Side chains at the interface of a minibinder

The target is the hydrocarbon binding protein from Lacticaseibacillus.

Target sequence: MAEPQYTELMNADTNTPFFGQLMLRDVVLPDLLGQQSGSISYFAGRDLAMRLPVADDQIPALFTALGLGTLAQDKMKLKLRTYTLSGTTVTTRIKNFKTADFQLEAGLLAQLIQQKLGMTAEATSEIHGTNVLLTVGIDPSEEQPLL

Starting binder sequence: GREEEIEDLRTMIKFLIEMIAGYKGLVEYLTNMVKDPSVSEEESARSRRLIVKHKKTIEKHKVELAKTIKALKAVL

Modelled complex:
């Protein structure tokens, strides 16, 4: 469950210019973080998941609420899951920012799955055309706290 | 079938290679923080603990990578 104050914010009806989101995500943040932006963003995504635990299987809805894109599950195996991240935000970022990465999304997804399964999970992201492939590796032999 | 198993193993290999590279980059970043004289002893100590933790994760992934390569060779 997300903390109560985040639930209220998540449901707020606000208009935020798309341009502002892009400038913060693809210009300001990478400039602040430097060459390790991808690695730092991955762990920031994992931390975000701990603040925004979804109830049940609502991961795609969380991605939509955060404005990250449309998340679809492709393959689900014991040690391996794959997801496709798509939509206007994803396509626009890929087309307009050579250095765009999706490590925040990978970290967020990995931690949400880890919290749900109680097994260590990690993820990578790869740009495929105008979509992103998120690959989640799960280690069933390494237990983690359920949330 | 066999084609799906091969694709899954190749996907896992690529995943592990990328995870190892990402953790190596993070270890490099943290190592540079430890060497920076402007970093407090508390921050330096925390970075050193994280370096140890992440190096262990790298070795875990290397072991899993070797296993996955072996499994792929056995199916090919």
């Amino acid at each position: 469950m997300a903390e109560p104050q985040y639930t209220e914010l998540m449901n707020a009806d606000t208009n935020t210019p798309f341009f502002g989101q892009l400038m913060l995500r693809d210009v300001v943040l990478p400039d602040l973080l430097g060459q390790q932006s991808g690695s730092i963003s991955y762990f920031a995504g994992r931390d975000l998941a701990m603040r925004l635990p979804v109830a049940d299987d609502q991961i795609p809805a969380l991605f939509t609420a955060l404005g990250l894109g449309t998340l679809a599950q492709d393959k689900m195996k014991l040690k391996l899951r794959t997801y496709t991240l798509s939509g206007t935000t994803v396509t626009t970022r890929i087309k307009n920012f050579k250095t765009a990465d999706f490590q925040l999304e990978a970290g967020l997804l990995a931690q949400l799955i880890q919290q749900k399964l109680g097994m260590t999970a990690e993820a990578t992201s790869e740009i495929h055309g105008t979509n992103v492939l998120l690959t989640v590796g799960i280690d069933p032999s390494e237990e983690q706290p359920l949330l | 079938g066999r084609e799906e198993e091969i694709e899954d193993l190749r996907t896992m290999i690529k995943f592990l290679i990328e995870m190892i590279a990402g953790y190596k980059g993070l270890v490099e970043y943290l190592t540079n923080m430890v060497k920076d004289p402007s970093v407090s002893e508390e921050e330096s100590a925390r970075s050193r603990r994280l370096i140890v933790k992440h190096k262990k994760t790298i070795e875990k992934h290397k072991v899993e990578l070797a296993k996955t390569i072996k499994a792929l060779k056995a199916v090919l």

Nothing here was measured: every structure and every effect on binding is a computed prediction.

Q: Is K60->R in the starting binder, our first parent, predicted to sacrifice binding strength?

A: Yes, predicted strength falls, and the parent stays. On the binder's second helix, K60 forms salt bridges with target D139 and E142, whereas arginine keeps only E142. The charge is unchanged, so lysine's smaller tip may simply fit these acidic loop residues better.

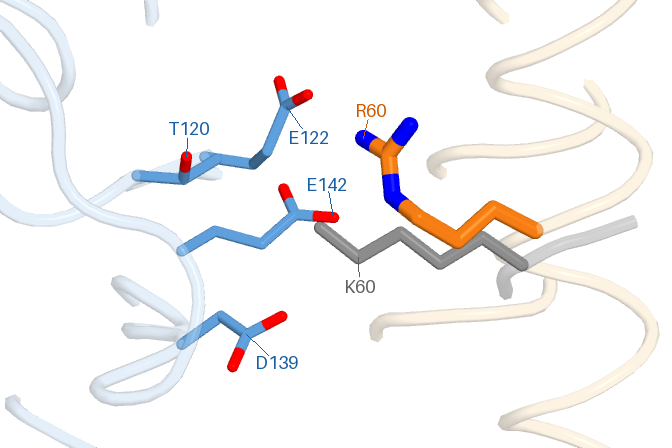
K60->R, with the old side chain in gray, the new one in orange, and target T120, E122, D139 and E142 in blue. Here and below, any dashes link polar atoms that lie close in one sampled model; the discussion ignores those that don't recur across predictions.

Q: Is the mutant with Y29->R and E64->I predicted to bind more strongly?

A: No, it is predicted to bind more weakly and is set aside. In the parent, Y29 on the first helix rests against target Q36 and I40, while E64 on the second pairs with target K79. The mutant cannot be placed reliably on the target, so its contacts offer no explanation, and neither substitution can be blamed alone.

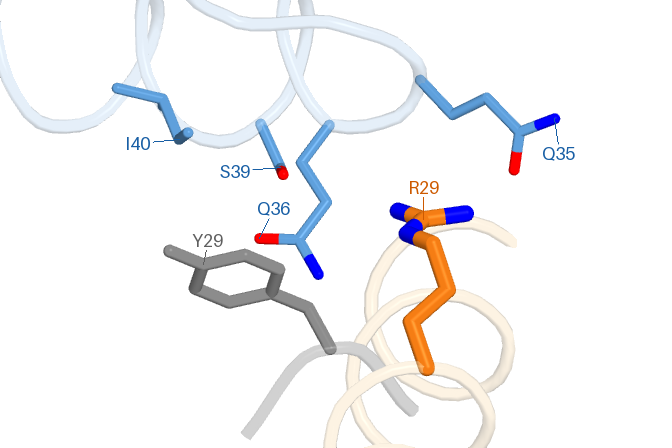
Y29->R beside target Q35, Q36, S39 and I40.

Q: Can anyone tell me whether E64->W loses or gains predicted affinity?

A: It gains predicted affinity and becomes the parent. The salt bridge to target K79 gives way to packing against target G137, I138 and D139, suggesting that a broad ring suits this strand end better than a charge. Elsewhere, binder M12, H61 and K67 pick up target G137, E122 and S141, respectively. Binder E18 loses both its packing on target T124 and its closeness to the like-charged target E126, and these shifts may also contribute.

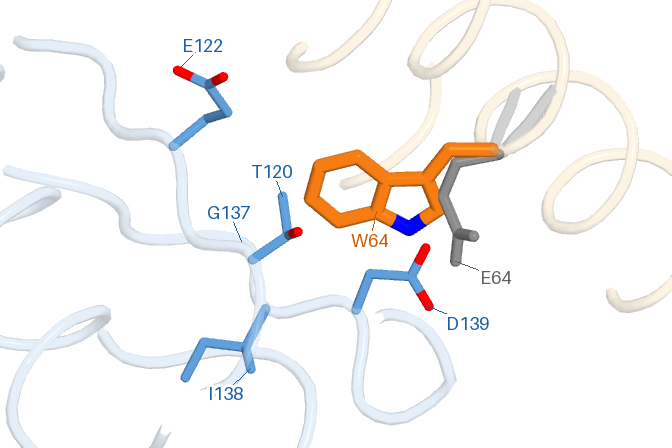
E64->W near target G137, I138 and D139, with the old binder laid onto the new pose.

Q: Does L26->Y cost the binder any predicted strength?

A: No, predicted strength improves, and the substitution is carried forward. Leucine at this first-helix position lies against target F43, and tyrosine extends that contact to S39 and I40. Wider coverage of the target's helix is a plausible reason for the gain. Binder E18 also returns to target T124, while binder K67 loses its hydrogen bond to target S141.

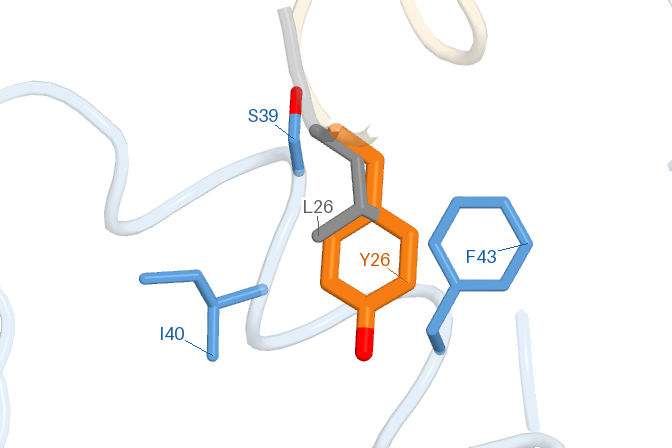
L26->Y beside target S39, I40 and F43.

Q: Should we expect tighter binding from D8->E together with Y23->A?

A: No, predicted binding is far weaker, so we keep the parent. On its first helix, D8 bridges to target K75 and K77 and touches L80, while Y23 packs against target F43 and E122 and hydrogen-bonds to the latter. The mutant has no trustworthy modelled arrangement. Alanine removes the ring and hydroxyl, and the longer glutamate could misplace a charge, but we cannot separate their effects.

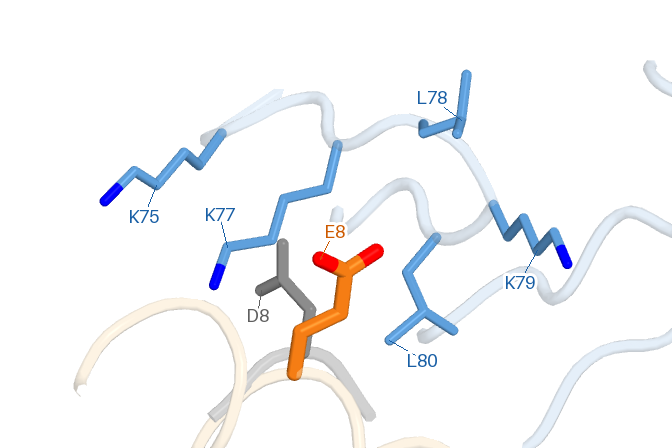
D8->E near target K75, K77 and L80.

Q: Would you say that F15->L loses or gains predicted affinity against the parent?

A: It gains in the prediction, giving us a new parent. In the middle of the first helix, F15 spreads over target E122, A123, T124, T135 and G137. Leucine keeps T124 and T135, adds V136 and gives up the rest. Its footprint is smaller, so perhaps a compact hydrophobic side chain sits more comfortably on these strands.

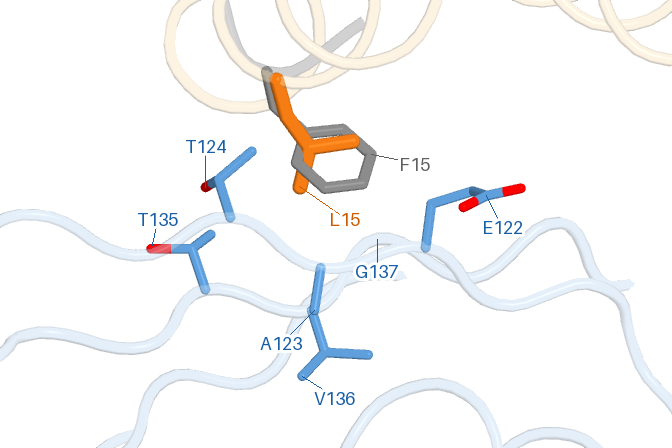
F15->L among target E122, A123, T124, T135, V136 and G137.

Q: Does M12->R sacrifice modelled binding strength?

A: No, modelled strength is preserved, though without a gain the parent stays. M12 on the first helix contacts target L80 and G137. Arginine lies along target K79 and L80, bringing its positive charge near that of K79, while binder L15 gains target E122 and binder W64 gains target T120. The new packing and the repulsion may roughly cancel.

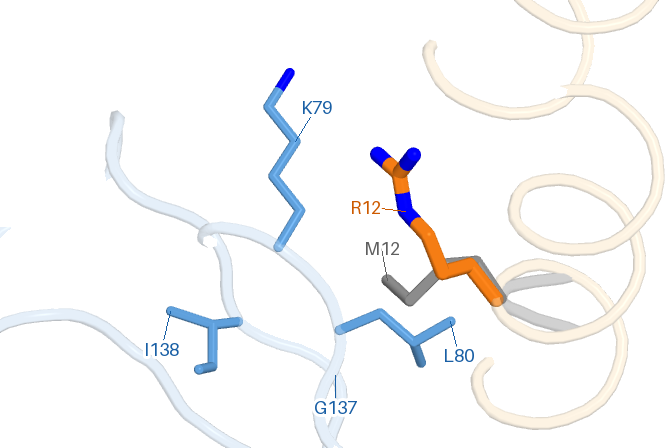
M12->R beside target K79, L80, G137 and I138.

Q: Is the E43->D mutant predicted to hold the target more firmly?

A: No, predicted binding is comparable, and the substitution is not kept. Neither acid makes a lasting contact with the target from this spot on the second helix, so shortening the side chain probably goes unfelt at the interface.

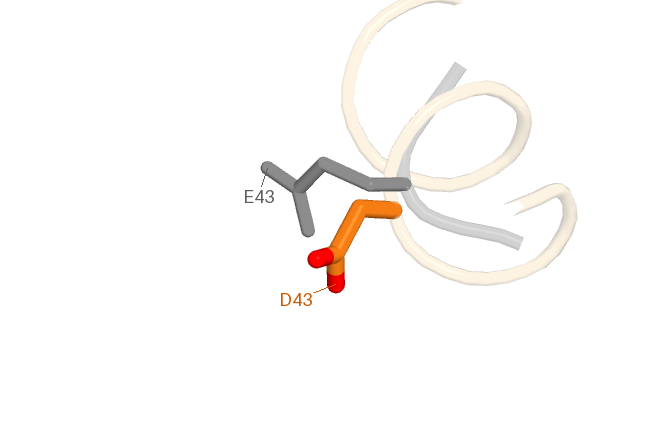
E43->D, with no target residue near enough to be drawn.

Q: Who can tell me whether E28->D with R46->V raises or lowers predicted affinity?

A: Predicted affinity hardly moves, and the parent is unchanged. E28 on the first helix only grazes target Q36, as R46 on the second does target D47. Neither replacement keeps a stable contact, which suggests that those glancing touches contribute little.

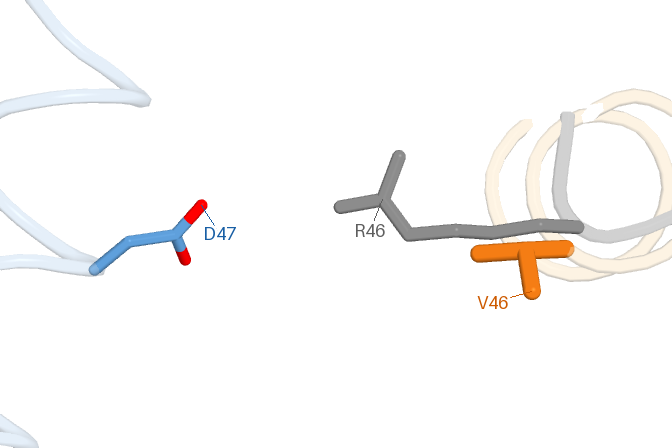
R46->V near target D47.

Q: Is L15->E expected to give up binding strength?

A: Yes, expected strength drops, so leucine remains. Glutamate still lies on target T124 and T135 but loses V136. Pressing a carboxylate against the strands probably strips away some of its water, with no salt bridge to repay the cost.

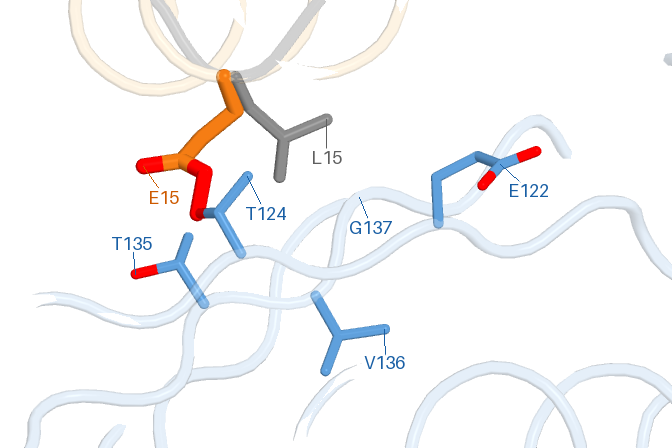
L15->E near target E122, T124, T135 and V136.

Q: Does the mutant carrying G25->K and E28->F bind more strongly in the prediction?

A: No, its predicted binding is much like the parent's, and we leave it behind. Before and after, binder position 25 merely brushes target Q36 and S39, and position 28 brushes Q36. The added bulk on the first helix finds little to hold, and binder G22 loses its backbone hydrogen bond to target S39.

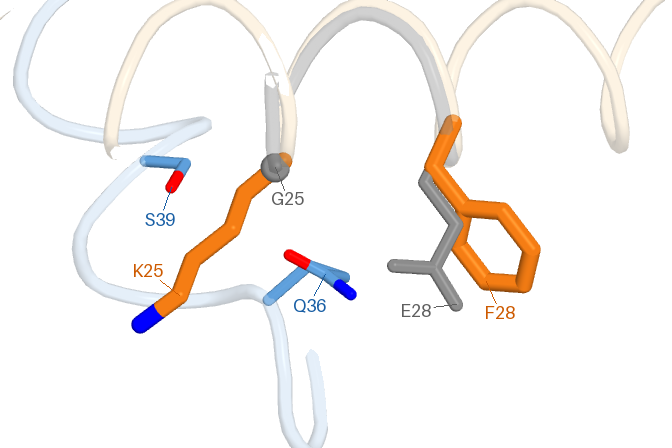
G25->K and E28->F beside target Q36 and S39.

Q: Could you tell me whether K53->M brings a loss or a gain in computed affinity?

A: Neither: computed affinity is about level, and lysine stays. This second-helix position has no persistent partner on the target with either side chain, so methionine's hydrophobic surface apparently goes unused.

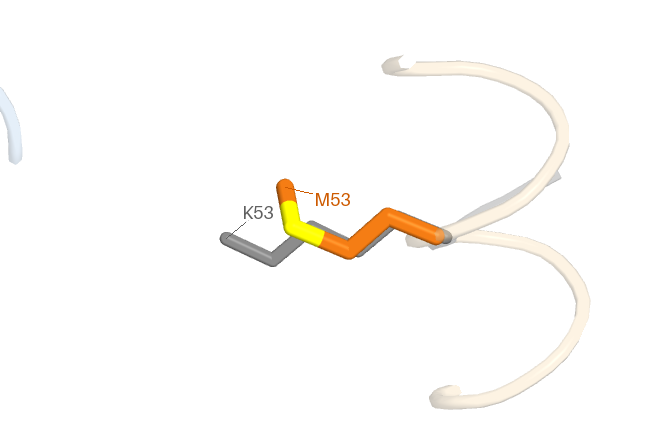
K53->M, with no target residue within drawing distance.

Q: Does G25->K on its own sacrifice predicted strength?

A: No, predicted strength holds about steady, and the parent is retained. Lysine skims target Q35 as well as the Q36 and S39 that glycine skims. The backbone hydrogen bond from binder G22 to target S39 disappears again, so G25->K is enough to remove it, at no evident net cost.

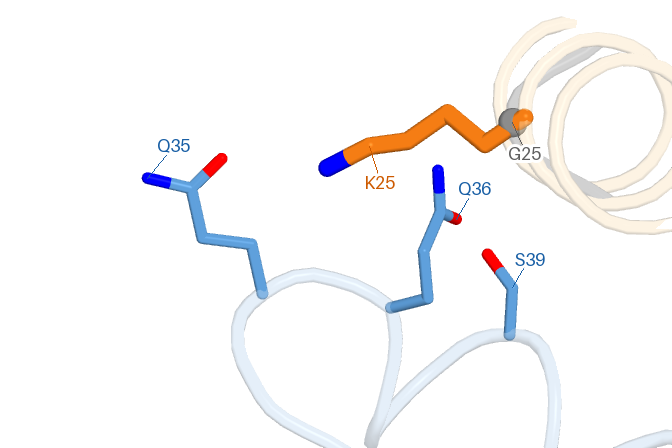
G25->K beside target Q35, Q36 and S39.

Q: Is stronger binding predicted for E18->D combined with Y26->M?

A: No, the prediction is comparable, and neither substitution is adopted. On the first helix, the shorter D18 scarcely reaches target T124, against which E18 packs, and binder G22 loses its hydrogen bond to target S39. Methionine covers target S39, I40 and F43 as tyrosine does. Reach may therefore matter more than the ring at position 26, though the paired substitution leaves this uncertain.

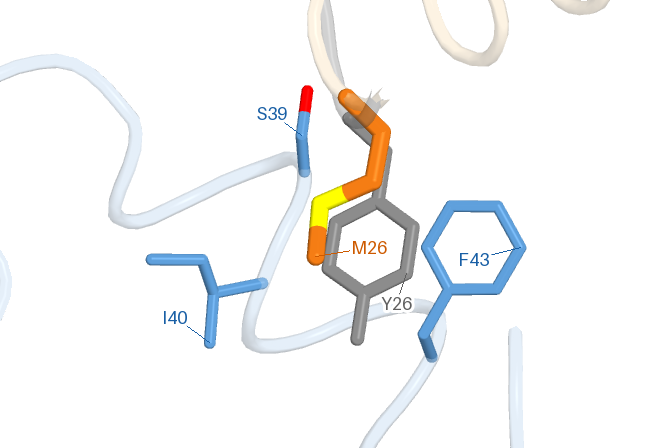
Y26->M beside target S39, I40 and F43.

Q: Please tell me, does L15->R lose or gain predicted affinity?

A: It loses predicted affinity, and the parent stands. Arginine keeps leucine's packing on target T124 and T135, hydrogen-bonds to T124, and both packs and forms a salt bridge with target E126. However, target V136 is released, binder T11 leaves target L80, and binder E18 comes close to the like charge of E126. The new polar bonds seem not to make up for these changes.

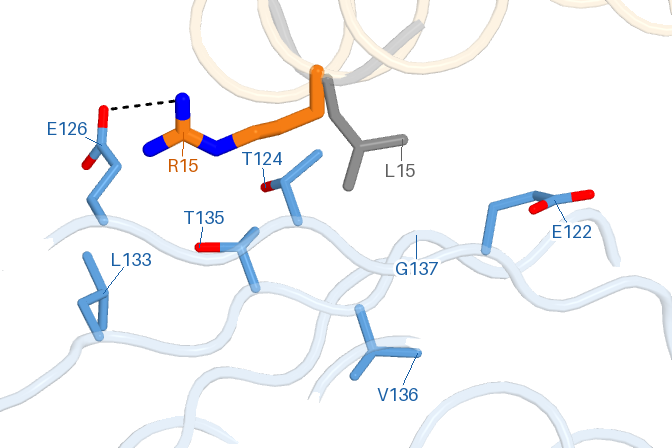
L15->R among target T124, E126, T135 and V136.

Q: Do M19->V and G22->T together sacrifice predicted binding strength?

A: No, predicted strength improves, and both are kept. On the first helix, M19 contacts target Y42, E122 and T124, whereas valine retains only E122. Threonine preserves glycine's backbone hydrogen bond to target S39 and adds packing against S39 and Y42. Binder M12 also gains target K79, and binder E28 hydrogen-bonds to target Q36. The substitutions lie a helical turn apart, so valine may make room for threonine, but neither can be credited alone.

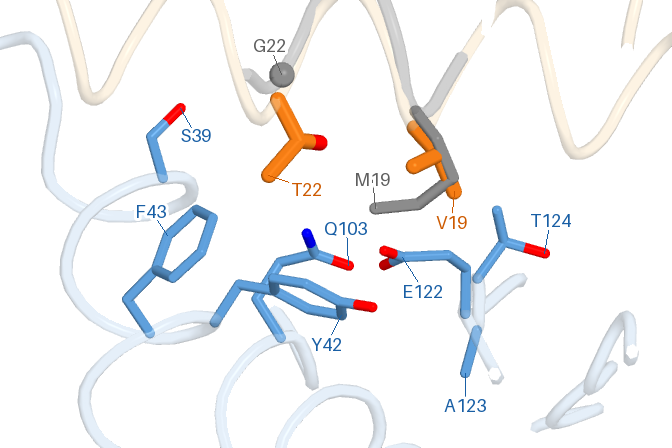
M19->V and G22->T near target S39, Y42, E122 and T124.

This mutant is the best design overall. It carries F15->L, M19->V, G22->T, L26->Y and E64->W, and is predicted to bind far better than the start, with a confidently modelled interface.

Final binder sequence: GREEEIEDLRTMIKLLIEVIATYKGYVEYLTNMVKDPSVSEEESARSRRLIVKHKKTIEKHKVWLAKTIKALKAVL

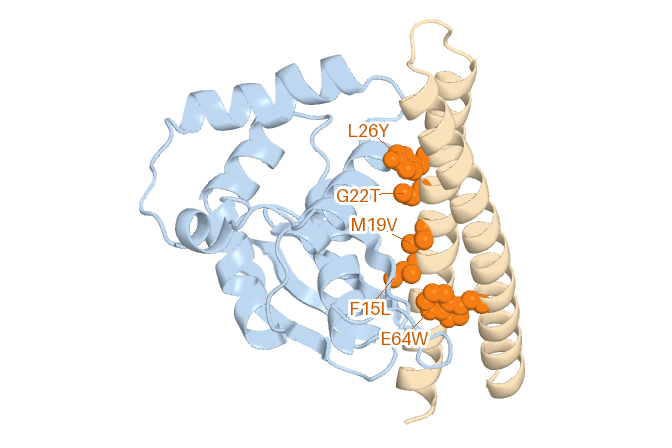
The whole final complex, with the target in pale blue, the binder in pale orange, and side chains that differ from the start as orange spheres.

What, then, does this target want? The predictions favor a first helix that packs across the target's strands and onto the helix bearing target S39 and F43. Binder position 15 does best with compact, hydrophobic leucine, V19 and T22 work well together, and position 26 appears to need enough reach to span target S39, I40 and F43. On the second helix, they favor tryptophan at 64, against target G137 through D139, and lysine over arginine at 60.

The favored design also retains binder E4 and D8 facing the target's lysines, K14 paired with target E126, T11 and M12 against target L80, and the aromatic Y23 and Y29, although none of these is shown to be individually essential. The predictions argue against either charge at position 15, and against the combinations D8->E with Y23->A and Y29->R with E64->I. They offer little reward for the substitutions tried at binder positions 25, 28, 43, 46 and 53, on or beyond the rim of the interface.